# Side-chain replacements in a minibinder for a nucleotidyltransferase family protein

The target was a nucleotidyltransferase family protein.

Target sequence: MSHVPPALFVALTELVPELHVHCAEPWCLIGSAGALLLGADVGVADVDVLVSRADADVLMTRWADRRDASHAPADGDRFRSHFARFRFPGLPVEVMGGLELDAGEGWQPVSPGKLVLVGLQGLAVPVPALDEQIRIFESFGRDKDRARAAALRKLRQPPSVLPIVSSS

Starting binder sequence: MDDDEFEIEEVVFWFENEDGEFVLIVFPPDASEEEYEEIYDQLPPAQRAPFLRFVEAMREVIRRYRRRRR

Here is the predicted structure of the unmutated complex.
């Protein structure tokens, strides 16, 4: 757990069980938390959750007392979702229900397609697979997104892993 | 687009080994019991109970995500 910042671990410990219990559709963590959970060297200031539109509405009802007064995601001409920001221990949580991006050809769903399930102390945390996260960050296209994509690209040559096979 | 379903293709488990190194184990979501036993035997003792709890949670998540495909 020393690699995962304490504030992030505290937030995930409360958040992740709630998501598994209350989301009817598959969900995942995106943004910097999703990248860090795959091992990228990035800072994490909040936790971004990609959910269905319907699940976002459920969470808004269940977490009404956590609701933070924050506006819709920046760049409303490029991004839209059923959005809410919530207070959690450690880090704030942002929920994006049915997130869409308009990169010049109309609104398209943000869909990772392929997921990795990350184990932390018994938490099971879905995040987009490495190449899916890179594709998503590059499609978002902000300077911070490109930096996160670059950090993820470094993982394509992992420095140290225990091999499933004995010869590494 | 709801028909572009989320698919779990890999599972990873993060832990700190006895030398203080941050380690990642990668395996498929349908790993065999023998594969889980091999991973368990290689883990530091302090990580074995957390790993078993993660495996239980993982199987539940994979079952639930599989239902969403049909």
């Amino acid at each position: 757990m020393s690699h995962v910042p304490p504030a992030l671990f505290v937030a995930l410990t409360e958040l992740v069980p709630e998501l598994h219990v209350h989301c009817a559709e598959p969900w995942c963590l995106i943004g910097s938390a999703g990248a860090l959970l795959l091992g990228a060297d990035v800072g994490v200031a909040d936790v971004d959750v990609l959910v269905s539109r319907a699940d976002a509405d459920v969470l808004m009802t269940r977490w009404a007392d956590r609701r933070d007064a924050s506006h819709a995601p920046a760049d409303g001409d490029r991004f839209r979702s059923h959005f809410a920001r919530f207070r959690f221990p450690g880090l704030p949580v942002e929920v994006m229900g049915g997130l869409e991006l308009d990169a010049g050809e109309g609104w398209q769903p943000v869909s990772p397609g392929k997921l990795v399930l990350v184990g932390l102390q018994g938490l099971a945390v879905p995040v987009p697979a490495l190449d899916e996260q890179i594709r998503i960050f590059e499609s978002f296209g902000r300077d911070k997104d490109r930096a996160r994509a670059a950090a993820l690209r470094k993982l394509r040559q992992p420095p140290s892993v225990l091999p499933i096979v004995s010869s590494s | 687009m709801d028909d572009d379903e989320f698919e779990i293709e890999e599972v990873v488990f993060w832990f700190e080994n006895e030398d203080g190194e941050f380690v990642l184990i990668v395996f498929p979501p349908d790993a065999s019991e023998e594969e889980y036993e091999e991973i368990y035997d290689q883990l530091p003792p302090a990580q074995r109970a957390p790993f078993l709890r993660f495996v239980e949670a993982m199987r539940e998540v994979i079952r639930r995500y599989r239902r969403r495909r049909r």

All structures and outcomes described here came from a structural model, so they are plausible predictions that no experiment has checked.

## 1. Val12→Ile and Val26→Thr

The first candidate carried Val12→Ile and Val26→Thr, and it ranked higher than the starting binder, replacing it as the reference. Val12, in the binder's first strand, formed backbone hydrogen bonds with target Leu117 and Gly119 while resting against target Val116 and Val118. Isoleucine kept these contacts and also reached target Leu38. In the second strand, Val26 had grazed target Ile164, whereas threonine found no lasting partner. Isoleucine adds a carbon while keeping the branched shape that suits strands, so a better hydrophobic fit was a plausible explanation, though neither replacement was tested alone.

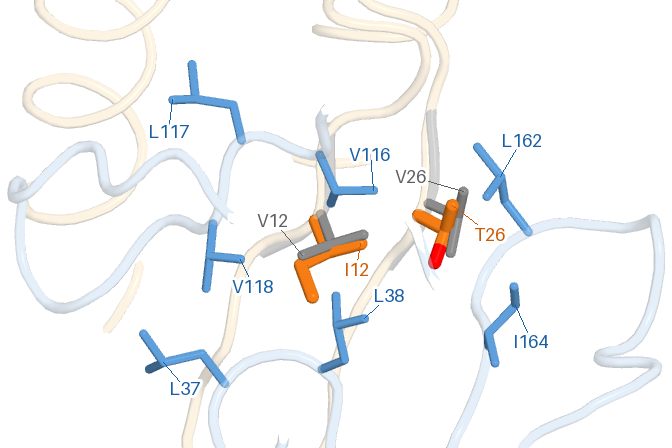
Val12→Ile and Val26→Thr, with old side chains in gray, new ones in orange, and target residues including Leu38, Val116, Val118 and Ile164 in blue. These views use one predicted model apiece and draw its polar contacts as dashes; the discussion ignores those that don't recur across predictions.

## 2. Phe27→His and Arg69→Leu

Combining Phe27→His in the second strand with Arg69→Leu in the second helix produced a large predicted loss, and both were discarded. Neither position held a stable contact with the target before or after. Elsewhere, binder Val61 lost target His20 and binder Tyr65 lost target Pro126, while binder Arg68 gained target Pro26. These shifts did not readily explain so large a drop; an effect on the binder's own fold was possible.

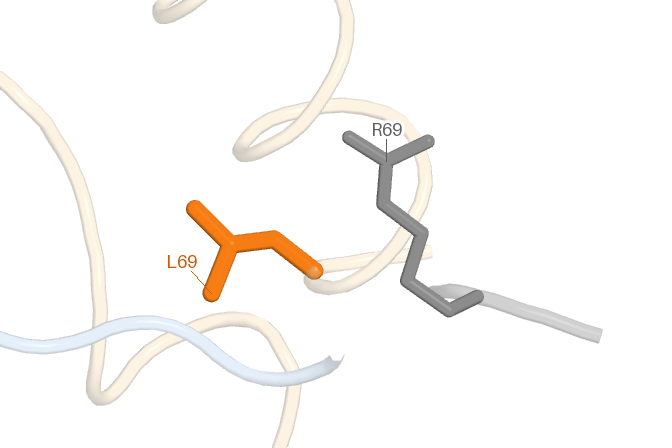
Arg69→Leu, with the old binder overlaid on the new pose and no target residue near enough to draw.

## 3. Met58→Asp

With Met58→Asp, the candidate came out far behind in the prediction, so methionine stayed. Both side chains lay against target Leu117 from the binder's second helix. Methionine offers a flexible, nonpolar surface that suits a leucine, whereas aspartate carries a charge that is costly to shield from water. The contact survived, but its chemistry was probably a poor match.

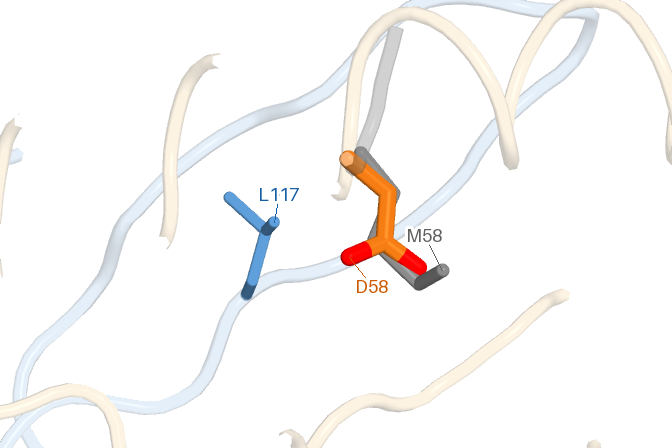
Met58→Asp beside target Leu117.

## 4. Tyr65→Gln

Tyr65→Gln left the ranking about level, and the reference was retained. From the second helix, tyrosine had touched target Pro26, Leu115 and Pro126 and hydrogen-bonded to the backbone of target Trp27. Glutamine sustained none of this. New contacts may have compensated, including hydrogen bonds from binder Glu5 to target Ser111 and from binder Arg68 to the backbone of target Ala24. A well-connected residue was thus not necessarily an essential one.

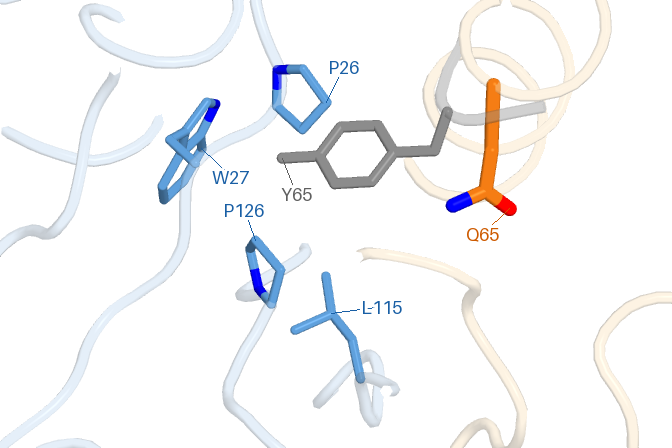
Tyr65→Gln with target Pro26, Trp27, Leu115 and Pro126.

## 5. Ala57→Leu

Ala57→Leu was predicted to strengthen binding, and this candidate became the reference. Alanine, in the second helix, had only skimmed target Gly122 and Ala124, while leucine settled against Ala124. Binder Ile8 also gained target Leu115, although binder Glu9 and Pro50 lost contact with target Ala129 and Gln121, respectively. Small target residues leave room for a longer side chain, and leucine, which is comfortable in helices, probably filled that space.

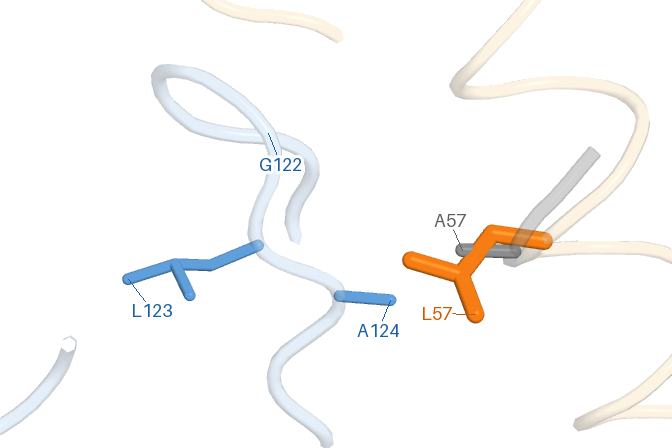
Ala57→Leu beside target Gly122, Leu123 and Ala124.

## 6. Met1→Phe

The candidate with Met1→Phe ranked about the same as the reference and was not kept. At the tip of the binder's opening loop, methionine had brushed target Ser111, and phenylalanine made no persistent contact. A hydrophobic ring presumably offered little without a surface to rest on.

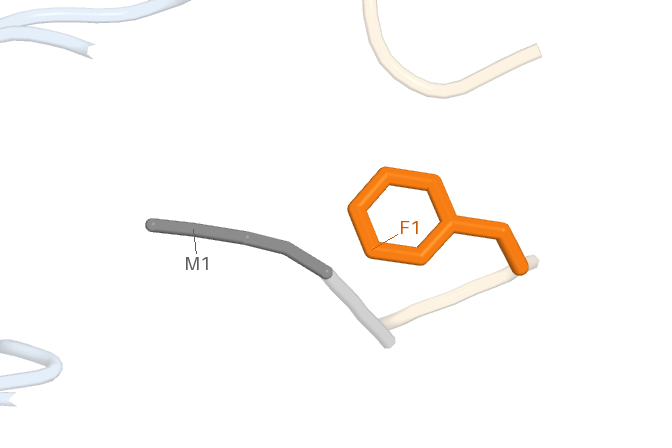
Met1→Phe, with the old binder superposed on the new pose and no target residue within drawing range.

## 7. Phe6→Leu and Leu57→Glu

Together, Phe6→Leu and Leu57→Glu gave a predicted loss, leaving the reference in place. Phe6, in the opening loop, had nestled among target Pro26, Trp27, Pro112 and Leu115, with a backbone hydrogen bond to target Gly113. Leucine touched Pro26, Gly113 and Leu115 but gave up Trp27, Pro112 and that bond. In the helix, Glu57 only grazed target His20, Gly122 and Ala124. Both replacements reduced nonpolar contact, and this candidate alone could not apportion the loss.

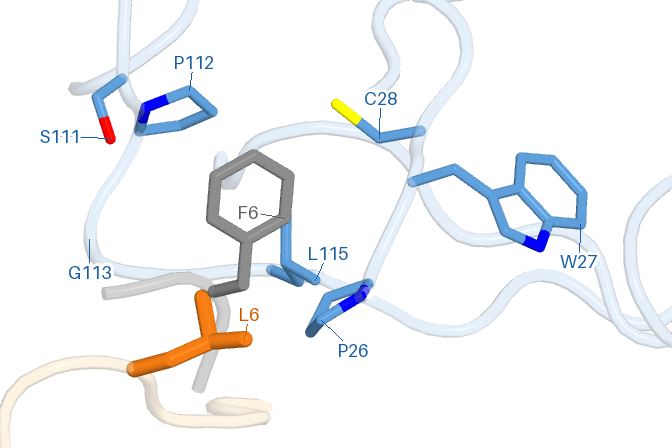
Phe6→Leu among target residues including Pro26, Trp27, Pro112 and Leu115.

## 8. Val23→Ser

Val23→Ser made no appreciable difference to the prediction and was not carried forward. Valine, in the second strand, had leaned on target Ile164, and the smaller, polar serine let that contact go. The hydrophobic contact with the target's tail therefore seemed to contribute little.

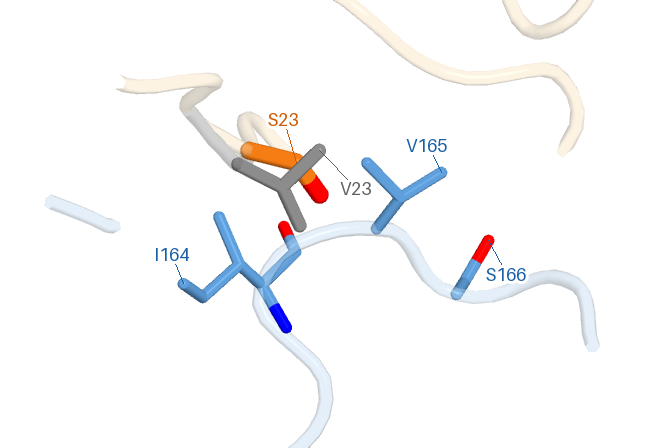
Val23→Ser near target Ile164, Val165 and Ser166.

## 9. Phe6→Met and Glu7→Asp

A candidate pairing Phe6→Met with Glu7→Asp came out level with the reference, which remained unchanged. Methionine kept target Pro26, Pro112 and Leu115, though it lost Trp27 and the backbone bond to Gly113. Its length may have let it cover much of the space the ring had occupied. Asp7 preserved the backbone hydrogen bonds to target Gly113 and Leu115, as expected for bonds that do not involve the side chain.

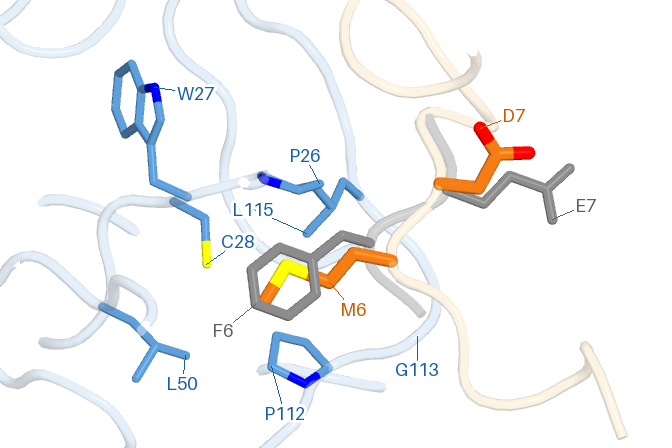
Phe6→Met and Glu7→Asp with target residues including Pro26, Pro112, Gly113 and Leu115.

## 10. Ile12→Leu and Phe54→Leu

Ile12→Leu with Phe54→Leu ranked far lower, and neither was adopted. Leu12 kept the strand's backbone bonds and touched target Leu38, Val116 and Val118, where isoleucine in the current reference touched just Val116. In the second helix, Leu54 retained target Gly119 and Ala124 but lost Val118. The binder also shifted on the target: its Val61 left target His20 and Leu117, and its Tyr65 lost the hydrogen bond to target Trp27. Either the missing ring or the altered branching in the strand may have unseated the helix.

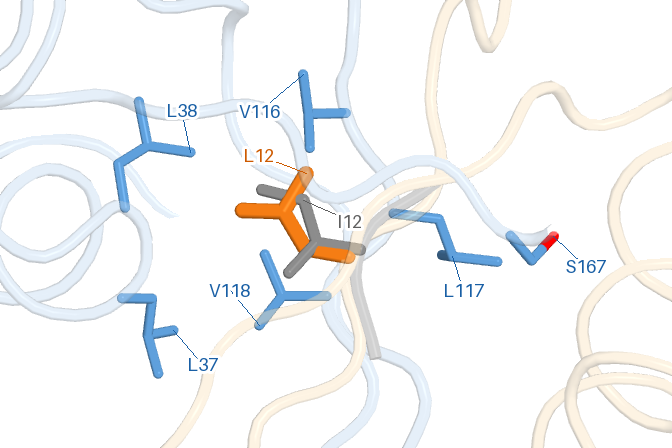
Ile12→Leu with target residues including Leu38, Val116, Leu117 and Val118.

## 11. Asp3→Pro and Arg68→Ala

Asp3→Pro and Arg68→Ala brought a predicted gain, and the pair entered the reference. Position 3, in the opening loop, had no stable target contact in either form. Near the end of the second helix, arginine had touched target Glu25 and Pro26 and hydrogen-bonded to the backbone of target Ala24; alanine kept only Pro26. Meanwhile, binder Asp4 gained target Lys114 and binder Glu5 gained target Pro112, although binder Glu7 lost its bond to target Gly113. Proline may have restrained the loop, or alanine may have favored the helix, but their effects were not separated.

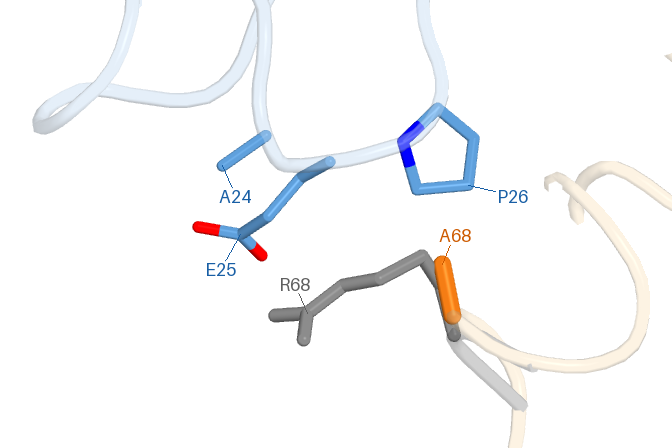
Arg68→Ala beside target Ala24, Glu25 and Pro26.

## 12. Phe6→Leu and Val61→Thr

Phe6→Leu combined with Val61→Thr was predicted to weaken binding greatly, so the reference stood. Leu6 again lost target Trp27, Pro112 and the backbone bond to Gly113, and neighboring binder Asp4 and Glu5 lost their target contacts. In the second helix, Val61 had touched target His20 and Leu117, but threonine held only Leu117. Threonine exchanges a methyl group for a hydroxyl, so the helix may have lost some hydrophobic support just as the loop loosened.

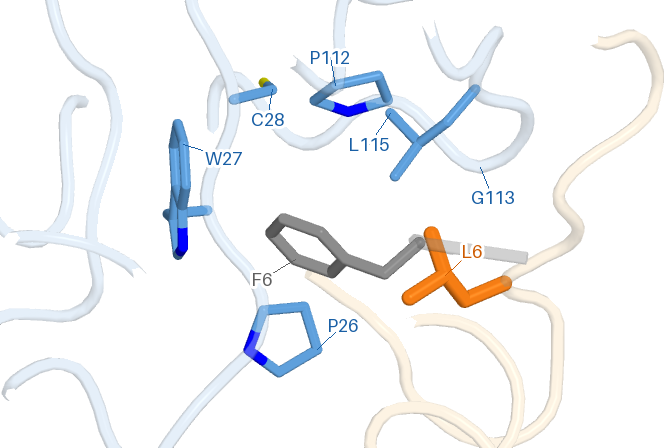
Phe6→Leu with target residues including Trp27, Pro112 and Gly113.

## 13. Phe6→Leu

On its own, Phe6→Leu came out behind in the prediction and was dropped. The same contacts with target Trp27 and Pro112 disappeared, along with the residue's backbone bond to target Gly113 and the contacts of binder Asp4 and Glu5. Leucine probably lacked the reach to span this patch. The loss was smaller than in candidate 12, suggesting that Val61→Thr had added a cost there. This replacement could also have accounted for the loss in candidate 7.

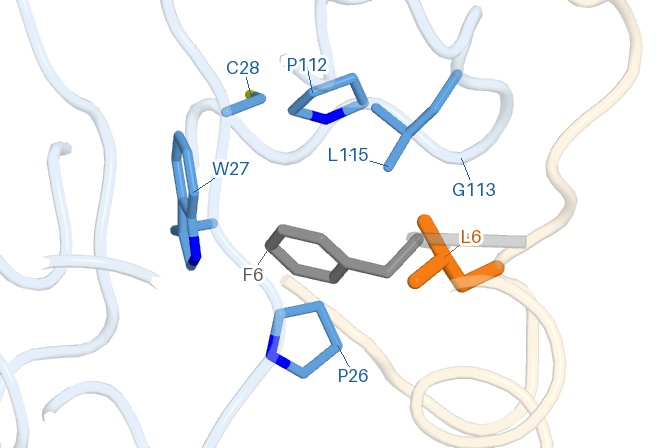
Phe6→Leu beside target residues including Pro26, Trp27, Pro112 and Leu115.

## 14. Phe22→Val and Arg69→Tyr

The candidate bearing Phe22→Val and Arg69→Tyr ranked lower and was set aside. From the second strand, Phe22 had covered target Met1, Ser2, His3 and Leu120. The smaller valine kept Ser2 and His3 but lost both hydrophobic partners. Tyr69 rested against target Pro26, which arginine had only skimmed. Reduced coverage at position 22 was a plausible cause, although both candidates that replaced Arg69 fell behind, so that position could not be excluded.

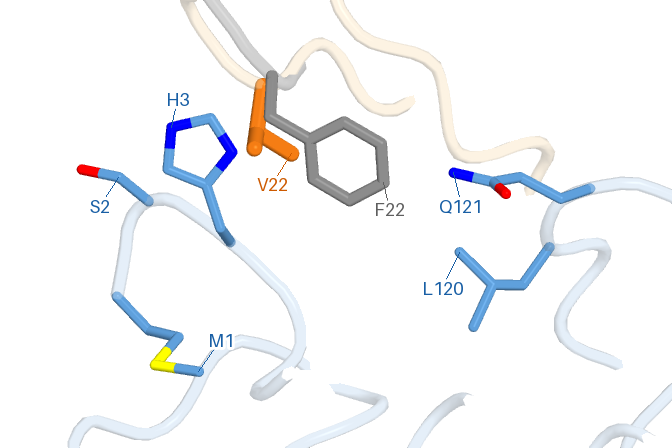
Phe22→Val with target Met1, Ser2, His3, Leu120 and Gln121.

## 15. Met1→Phe and Leu57→Glu

Met1→Phe together with Leu57→Glu gave neither a clear predicted gain nor a loss, and the reference was kept. Binder Met1 had no lasting contact, but phenylalanine now reached target Glu25, Pro26, Val51 and Ser52. The loop rearranged, with binder Pro3 meeting target Pro26 and binder Asp4 leaving target Lys114. Glu57 still lay against target Ala124, perhaps through its nonpolar stem. Either glutamate was tolerated there, or the new loop contacts masked its cost.

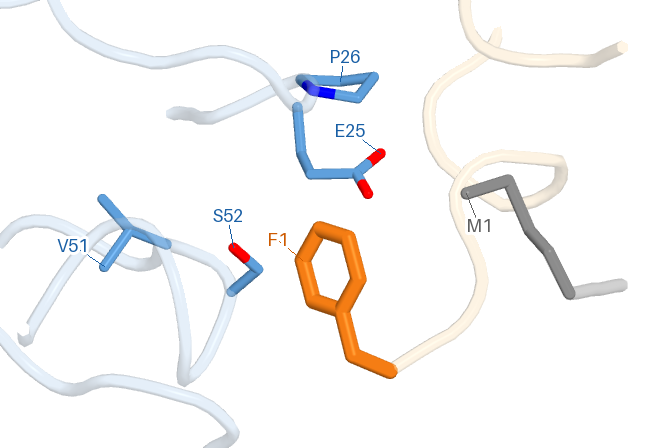
Met1→Phe near target Glu25, Pro26, Val51 and Ser52, with the old binder overlaid on the new pose.

## 16. Met1→Phe and Val61→Thr

With Met1→Phe and Val61→Thr, the ranking stayed essentially where it was, and both were left out. Binder Phe1 again found target Glu25, Pro26, Val51 and Ser52. This time Thr61 kept both of valine's partners, target His20 and Leu117. The contrast with candidate 12 suggested that threonine's effect depended on how well the opening loop was anchored.

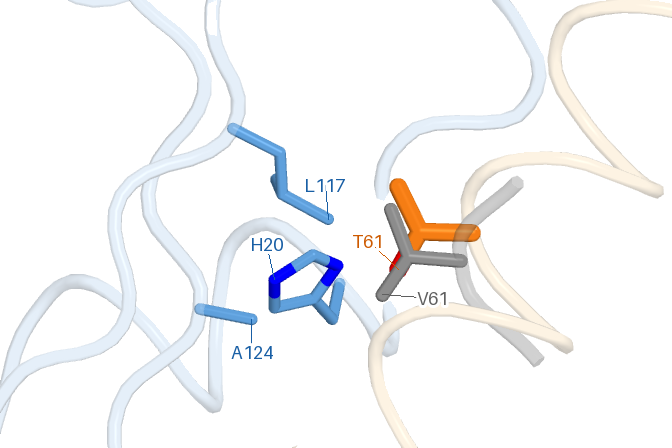
Val61→Thr with target His20, Leu117 and Ala124.

## 17. Phe6→Val

Phe6→Val was predicted to weaken binding and did not displace the reference. Valine kept target Pro26 and Leu115 but lost Trp27, Pro112 and the backbone bond to Gly113. Binder Met1 picked up target Pro26, Cys28 and Leu50, evidently without making up the difference. Like leucine, valine seemed too short for the site: both failed to reach Pro112, which phenylalanine and methionine touched.

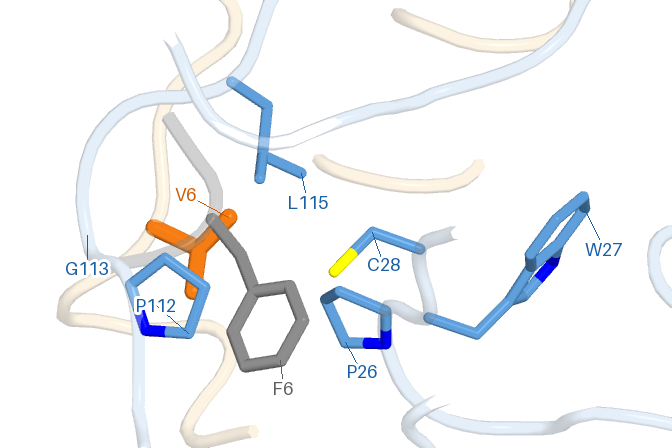
Phe6→Val among target residues including Pro26, Trp27, Pro112 and Leu115.

## The best design and what the predictions favored

Candidate 11 was the best design overall and ranked far higher than the starting binder. It carried Asp3→Pro, Val12→Ile, Val26→Thr, Ala57→Leu and Arg68→Ala.

Final binder sequence: MDPDEFEIEEVIFWFENEDGEFVLITFPPDASEEEYEEIYDQLPPAQRAPFLRFVELMREVIRRYRRARR

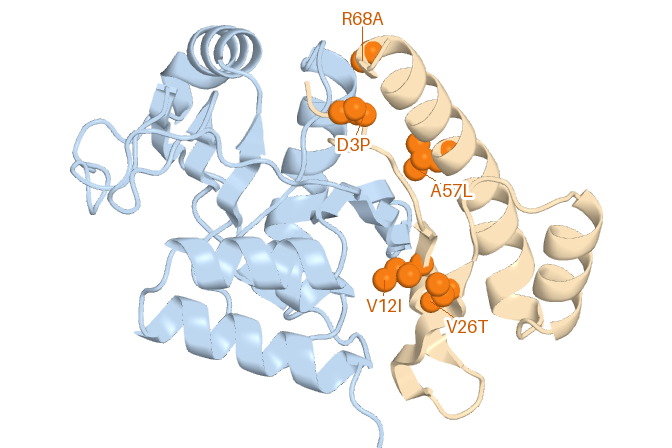
The whole final complex, with the target in pale blue, the binder in pale orange and side chains that differ from the start as orange spheres.

The predictions favored a binder that paired its backbone with the target's strand and enclosed that strand in nonpolar side chains. Binder residues 6, 7, 9, 10, 12 and 14 made the backbone hydrogen bonds, running from target Gly113 to Gly119. Isoleucine at binder position 12, against target Val116, belonged to the favored combination. Binder Glu9 formed a salt bridge with target Lys114, and binder Trp14 reached target His3, Leu37 and Gly39, though neither was varied.

Among the side chains tested alone, the predictions favored a large hydrophobic residue at binder position 6, facing target Pro26, Trp27, Pro112 and Leu115. Phenylalanine served well there, and methionine was tolerated alongside Asp7. They also favored methionine at 58 against target Leu117, and leucine over alanine at 57 against target Ala124. Keeping Phe22, Phe54 and Val61 was the safer choice, on evidence from paired replacements only. Binder positions 1, 23 and 65 tolerated the replacements tried.

The clearest things to avoid, according to the predictions, were aspartate at binder position 58 and leucine or valine at 6. The pairs Ile12→Leu with Phe54→Leu, Phe6→Leu with Val61→Thr, and Phe27→His with Arg69→Leu were also strongly disfavored, the last even though neither residue held a contact with the target.